The target is ribonuclease VapC from Truepera sp.

Target sequence: MPKRYLLDTDLLIAAFRVNRKAVSFMAGLTGDQLVCSTVTYIEVAAGEFRRDPRRDQTLRDMFQGFTLVPLSEEIAKRAGREVVRIGSAVAKLRSGDLAIGATALVERRTLVTRNVKHFALIPGLKIEDWSE

Starting nanobody, numbered sequentially like the target: QVQLQESGGGLVQAGGSLRLSCAASGTIYKIIFMGWYRQAPGKERELVAGILFEHFINYADSVKSRFTISRDNAKNTVYLQMNSLKPEDTAVYYCAAMYEDDPDTLYWGQGTQVTVSS

Structure prediction before any mutation:
Amino acid sequence: MPKRYLLDTDLLIAAFRVNRKAVSFMAGLTGDQLVCSTVTYIEVAAGEFRRDPRRDQTLRDMFQGFTLVPLSEEIAKRAGREVVRIGSAVAKLRSGDLAIGATALVERRTLVTRNVKHFALIPGLKIEDWSE
Amino acid sequence: QVQLQESGGGLVQAGGSLRLSCAASGTIYKIIFMGWYRQAPGKERELVAGILFEHFINYADSVKSRFTISRDNAKNTVYLQMNSLKPEDTAVYYCAAMYEDDPDTLYWGQGTQVTVSS
């Protein structure tokens, strides 16, 4: 039974730049494991539009076959609870990390990322490091 | 076993065009990445354009809008259409491929010289 994954931004960027470990990880995934947060979409899109604002087709191609999990009210509430649980250490997380982690928690998916130390601040989050 | 056979390099004037081809053979396994790298003298080999997972296309910023990569899956062949060539595009161009059965290995062609004169 294949694991239920949520794919973090760093994996996608690395794979799209043909990083061997990132591509190898993604090559082993089935289509129902190609799942990421719409927050990841924001982060990828921002990077692409900074390079060239005409990259709509590139974004469509990047996310072909992916399921995008929207930042729902339930996920937003969970993120709020995790702010309280983490306390002052939440300042160590990037603005999108909490939303991505909360998405993985609500969706009951293992987060795939190489930013293990940052995401480990979120209690109960299962993490798999794609770079190992 | 795996063979990548390149063609289409040569000498061209600035502003001109070339079309590179690379055919992959020697295995029954599916290609998960196929693309072009280049190496100018004294520089590291860099990705120019590639097709990942049969549909995602990545271009280096320096060649975007001037170069077009395409693939004929039936022939396991990738093409690089290079338009509006500049002297800084002068390099050896290498075809590369990655296969599903061994995604840790990047296979390389022999390289083809592209020279762009002013």

All structures and binding effects described here come from computational prediction, and none has been measured.

## Candidate 1: I32D

The first substitution replaces the nanobody's CDR1 residue I32, which only grazes V23 and A27 on a target helix. I32D is predicted to diminish binding sharply, and the model finds no reliable placement for the nanobody. Even a light contact can constrain chemistry: aspartate probably pays to shed water beside these nonpolar side chains and gets no charged partner in return. The starting design remains the reference, the best design so far against which each candidate is compared.

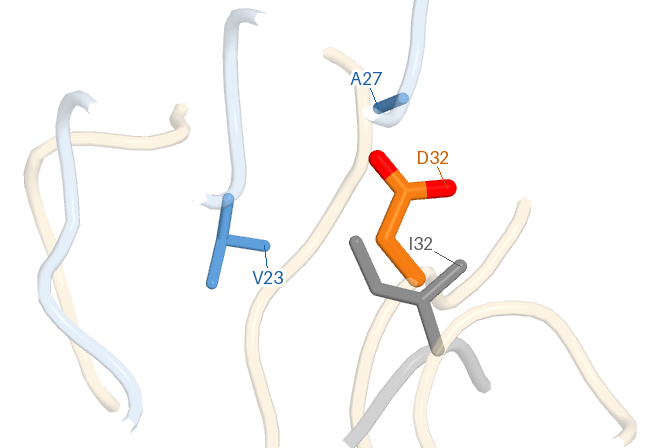
I32D beside target V23 and A27, with the old side chain in gray, the new one in orange and target residues in blue. In every panel, a dashed line is a polar contact in that particular model; only those that persist from model to model count as bonds in the text.

## Candidate 2: F33V/F56W

In the reference, F33 of CDR1 rests on the target's loop residue V18, while F56 of CDR2 lies against target F16, D61 and M62. With F33V/F56W, predicted binding is essentially unchanged.

V33 still reaches V18. W56 spreads across target A15, F16, M26, M62 and F66 and hydrogen-bonds to the M62 backbone. Nearby, the nanobody's F53 picks up target V23 and its N58 settles against F16, but its L52 loses touch with both. Gains and losses may cancel, and neither substitution is kept.

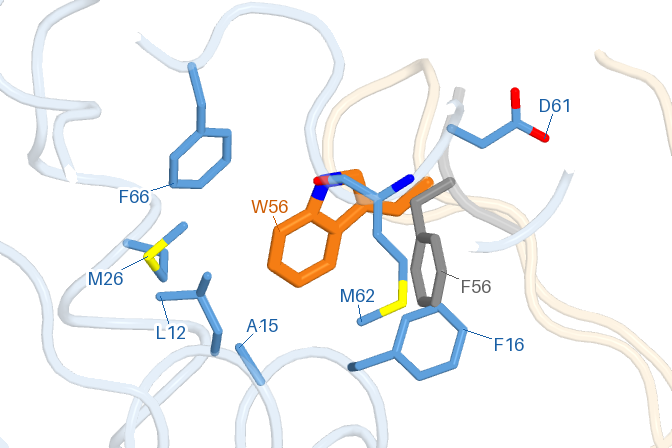
F56W among target residues including A15, F16, M26, M62 and F66.

## Candidate 3: F33Y/L52K

F33Y adds a hydroxyl to the ring touching target V18, and L52K replaces a CDR2 leucine that sits against target F16 and V23. Predicted binding is greatly reduced, with no trustworthy pose to inspect. Lysine is the likelier culprit because it brings a charge to a hydrophobic surface, though the tyrosine could contribute.

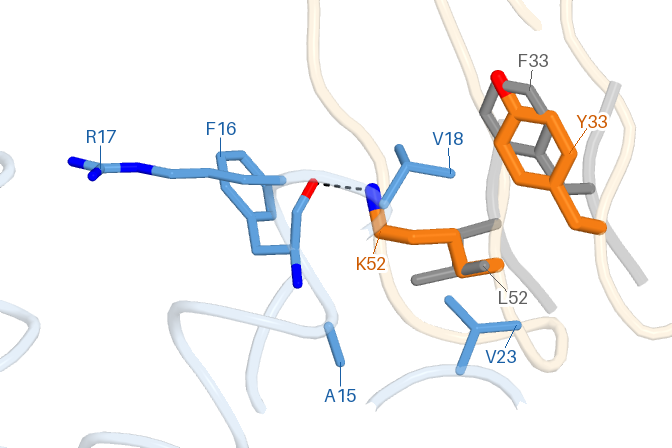
F33Y/L52K with target F16, V18 and V23.

## Candidate 4: F56Y

Here the only change is a hydroxyl on the nanobody's F56, the ring that meets target F16, D61 and M62. Predicted binding stays about level. Y56 keeps F16 and M62 and trades D61 for T58. The ring appears to do the same job as before, with no evident benefit from the hydroxyl, so the reference keeps phenylalanine.

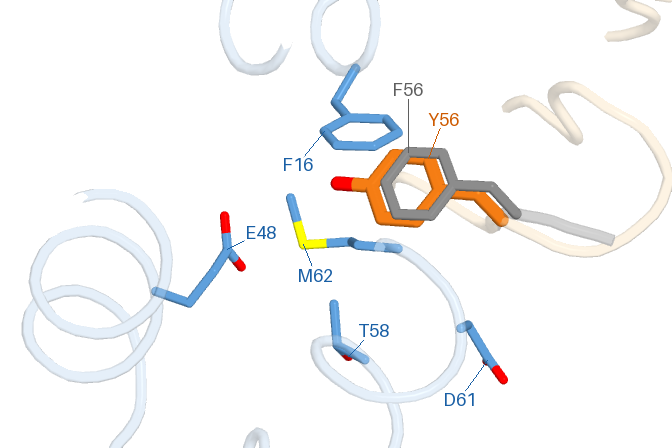
F56Y near target F16, T58, D61 and M62.

## Candidate 5: I32L/L52K

I32L reshapes the side chain that brushes target V23 and A27, while L52K again replaces the leucine against target F16 and V23. The pair is predicted to diminish binding severely and yields no dependable pose. L52K has now fared badly with two different partners, this one conservative. That strengthens the suspicion that charge is unwelcome here, although lysine is never tested alone.

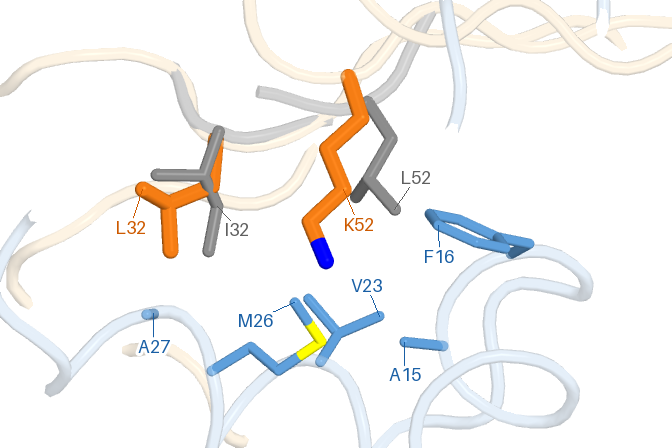
I32L/L52K laid onto the reference pose, with target F16, V23 and A27.

## Candidate 6: F33M/F56H

The nanobody's F33, on target V18, becomes a flexible methionine, and its F56, on target F16, D61 and M62, becomes histidine. Predicted binding is reduced, and the nanobody's placement is uncertain. Histidine is smaller and more polar than the rings tolerated at position 56, so it may cover F16 and M62 less well. Its effect cannot be separated from the methionine's.

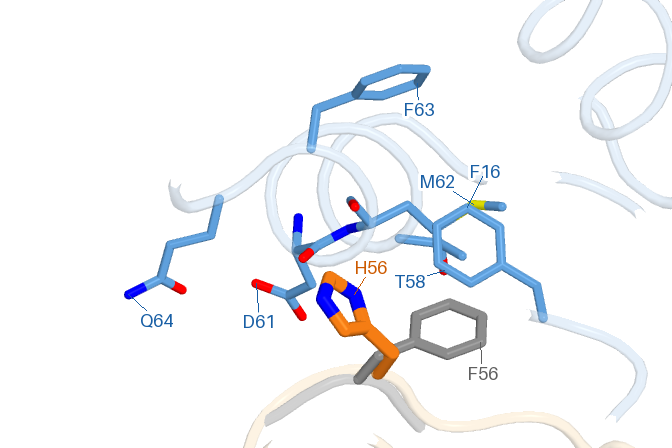
F56H with target F16, D61 and M62.

## Candidate 7: L52F/F56Y

Both substitutions enlarge CDR2 residues that share target F16: L52 also touches target V23, and F56 also touches target D61 and M62. A large loss of binding is predicted, without a convincing pose. Because F56Y alone is neutral, the evidence points to L52F, by itself or in combination. Phenylalanine is hydrophobic like leucine, but its rigid ring may not fit the space.

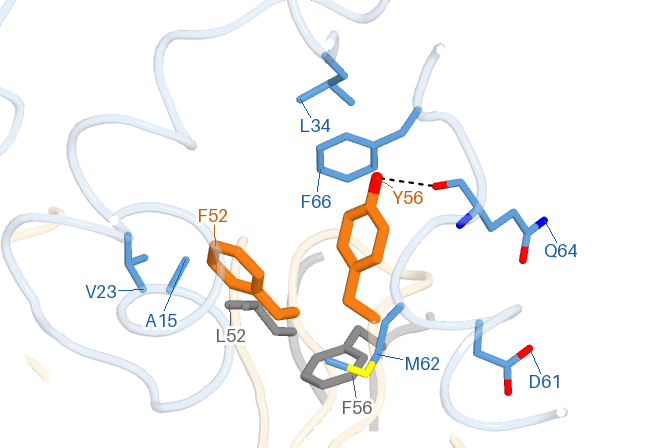
L52F/F56Y with target residues including A15, V23, D61 and M62.

## Candidate 8: H55F/P103F

H55 in CDR2 lies against target D61 and Q64, and P103 in CDR3 against target S24. Changing both to phenylalanine is predicted to diminish binding substantially, and no credible complex emerges. These partners are polar, so they may offer little reward for extra hydrophobic bulk. Either ring could be responsible.

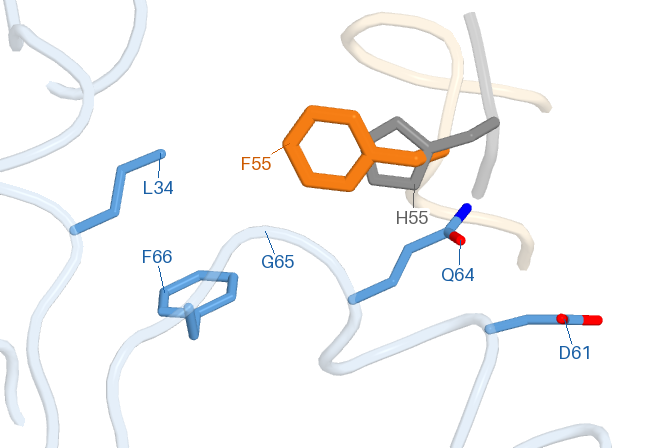
H55F near target D61, Q64 and F66.

## Candidate 9: L52F/F56W

This candidate puts phenylalanine in place of L52, which touches target F16 and V23, and tryptophan in place of F56, which touches target F16, D61 and M62. Predicted binding falls steeply, leaving the pose unresolved. W56 is tolerated in candidate 2, so suspicion returns to L52F. Two enlarged side chains may crowd each other around F16.

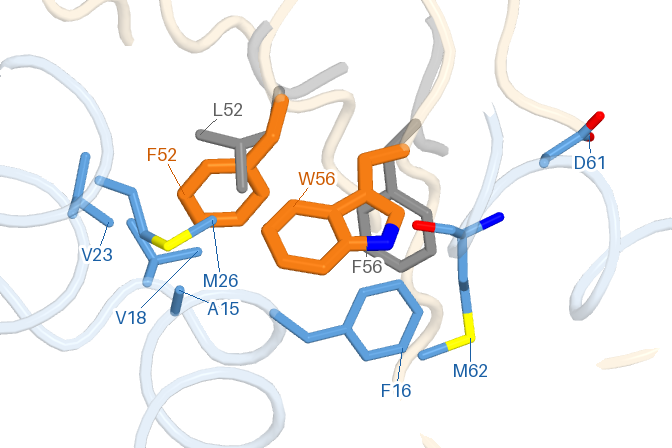
L52F/F56W with target F16, V23, M26 and M62.

## Candidate 10: H55M/F56V

These neighbors in CDR2 both contact target D61, with H55 extending to target Q64 and F56 to target F16 and M62. After H55M/F56V, predicted binding is much reduced and no binding mode is well supported. Valine probably cannot span the surface that a large ring covers, and methionine lacks histidine's polar nitrogens. Either loss could matter.

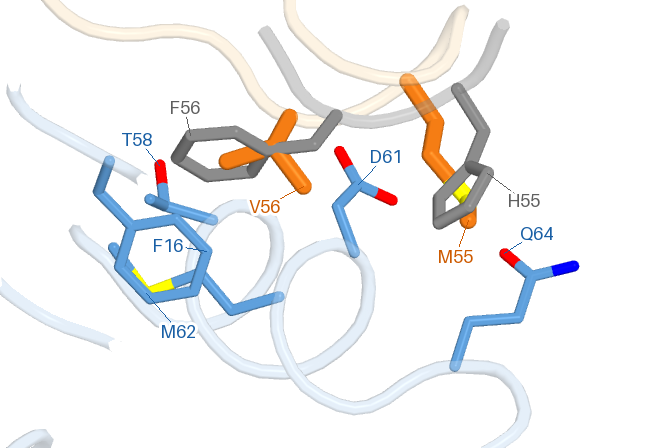
H55M/F56V with target F16, D61, M62 and Q64.

## Candidate 11: H55G/M98F

H55G removes the side chain facing target D61 and Q64. M98F replaces a CDR3 methionine lying along target R20 and V23. Together they are predicted to diminish binding heavily, and the model cannot place the nanobody with confidence. Glycine may loosen CDR2 as well as surrendering contacts, while a stiff ring may fit poorly where methionine can bend.

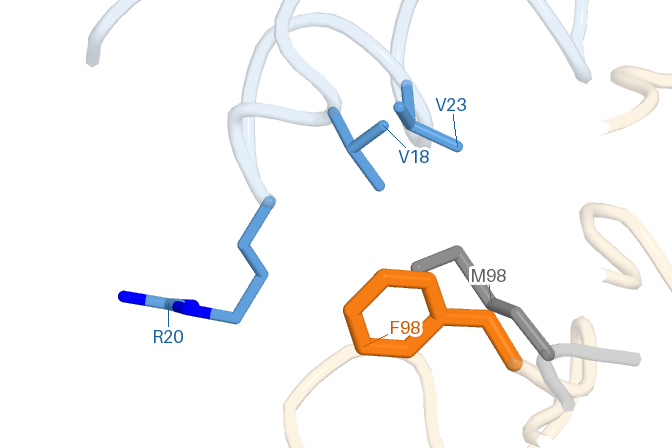
M98F beside target V18, R20 and V23.

## Candidate 12: N58I/P103A

The nanobody's N58, in CDR2, hydrogen-bonds to the backbone of target F16, and its P103 rests against target S24. N58I/P103A is predicted to boost binding.

I58 gives up the hydrogen bond and only skims target F16 and V18, while A103 maintains the S24 contact. Elsewhere, the nanobody's I32 and F53 now both press against target V23. The benefit may come from this closer seating on the helix, perhaps eased by removing proline's constraint on CDR3, but neither substitution can be credited alone. Both carry forward into the new reference.

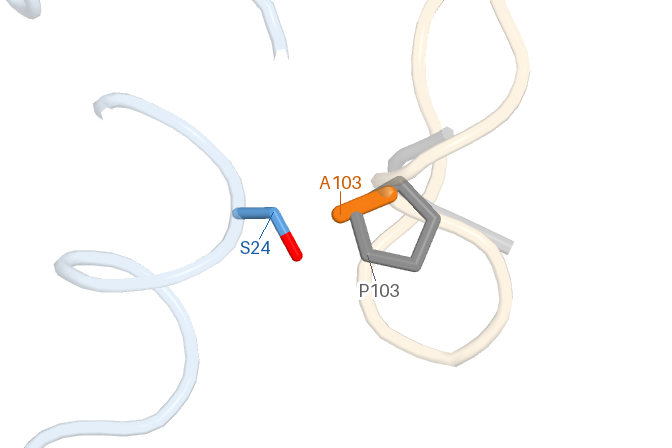
P103A next to target S24.

## Candidate 13: F53D/H55Y

In the new reference, F53 of CDR2 covers target V23, M26 and A27. H55 hydrogen-bonds to the backbone of target D61 and leans on target Q64. Predicted binding is drastically reduced by F53D/H55Y, and the pose becomes unreliable. Aspartate would set a charge against a nonpolar helix face, echoing I32D, and tyrosine may be too long to reproduce histidine's hydrogen bond.

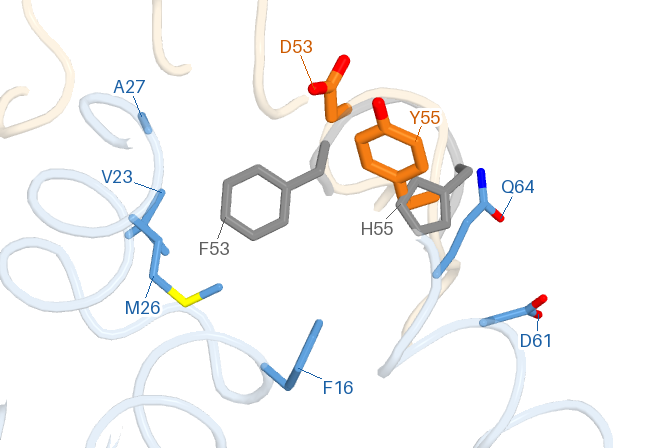
F53D/H55Y laid onto the reference pose, with target V23, M26, A27, D61 and Q64.

## Candidate 14: M98R/D104T

Both substitutions fall in CDR3, where M98 contacts target R20 and V23, and D104 now makes only glancing contact with target R20 and S24. The prediction is a major drop in binding, with no settled pose. Arginine would bring positive charge close to R20 just as threonine removes a nearby negative one. Repulsion is a plausible explanation, though neither change is isolated.

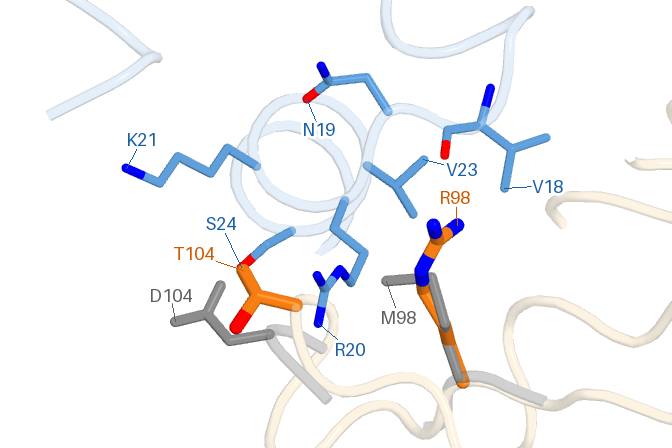
M98R/D104T laid onto the reference pose, with target R20, K21, V23 and S24.

## Candidate 15: L106M

L106, further along CDR3, lies against target R20. With methionine in its place, predicted binding is improved. M106 touches the same residue, so the contacts alone do not explain the gain. An unbranched, flexible side chain may simply follow the arginine's long aliphatic stem better. L106M joins N58I/P103A in the reference.

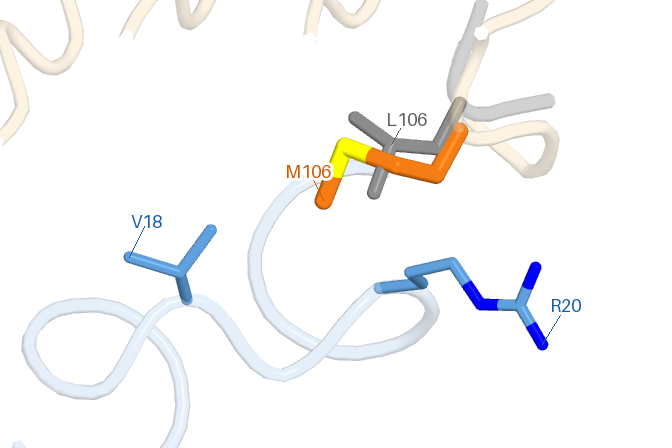
L106M with target V18 and R20.

## Candidate 16: E100D/D104A

E100 in CDR3 has no persistent contact with the target, while D104 in the current reference sits against target K21. Shortening both through E100D/D104A is predicted to boost binding.

D100 still has no steady partner. A104 hydrogen-bonds through its backbone to target R20, an interaction that D104 also makes in the starting design and that needs no acidic side chain. The shorter residues may help the loop settle into this arrangement, though their contributions cannot be separated. Both are kept.

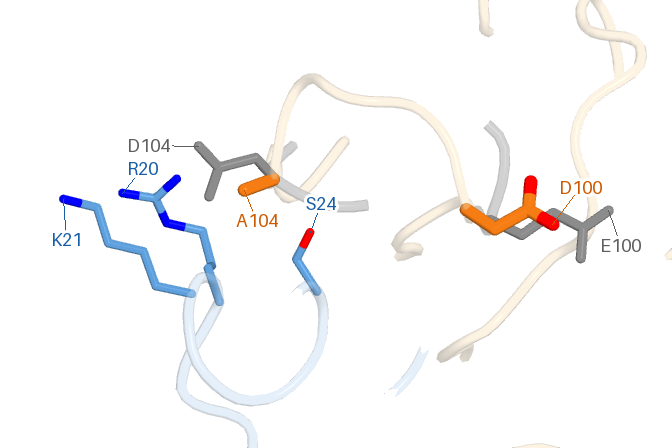
E100D/D104A with target R20, K21 and S24.

## The resulting design

Candidate 16 is the best design overall, carrying N58I/E100D/P103A/D104A/L106M. Its predicted binding is greatly improved over the start, and its interface is modelled with confidence.

Final sequence: QVQLQESGGGLVQAGGSLRLSCAASGTIYKIIFMGWYRQAPGKERELVAGILFEHFIIYADSVKSRFTISRDNAKNTVYLQMNSLKPEDTAVYYCAAMYDDDAATMYWGQGTQVTVSS

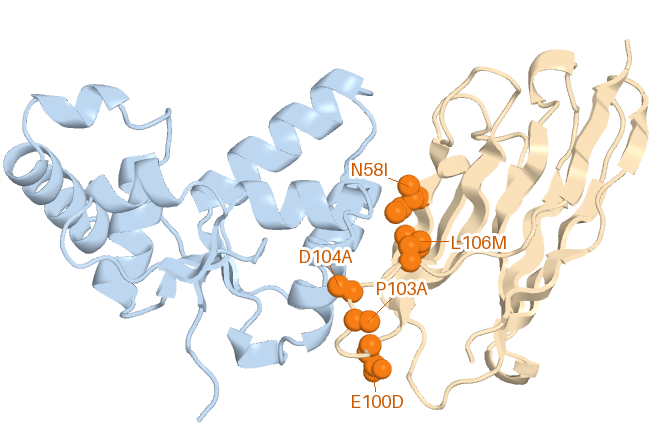
The whole final complex, with the target in pale blue, the nanobody in pale orange and the changed side chains as orange spheres.

## What this target wants

The predictions favor hydrophobic coverage of target F16, V18, V23, M26, A27 and M62, supplied by the nanobody's I32, F33, L52, F53 and F56. Position 56 suits a large aromatic ring: tyrosine is tolerated, as is tryptophan alongside valine at 33, but neither brings a predicted gain. Position 52 seems to need leucine's moderate size.

At the polar edge, the nanobody's H55 hydrogen-bonds to the target's D61 backbone, and every candidate replacing it fares worse, though always with a second substitution. The nanobody's own D61, in the framework, forms salt bridges with target R51 and R55. Its K64 sits near the like charge of R55, a possible liability left untested.

Around target R20, the predictions favor flexible methionines at nanobody positions 98 and 106, and a backbone hydrogen bond from position 104. Alanines at 103 and 104 and isoleucine at 58 belong to favorable pairs, so their individual value is uncertain.

The predictions argue against charge on the hydrophobic patch, most directly at nanobody position 32 and probably at 52 and 53. They also suggest avoiding a ring at 52, a small or more polar residue at 56, and positive charge facing target R20.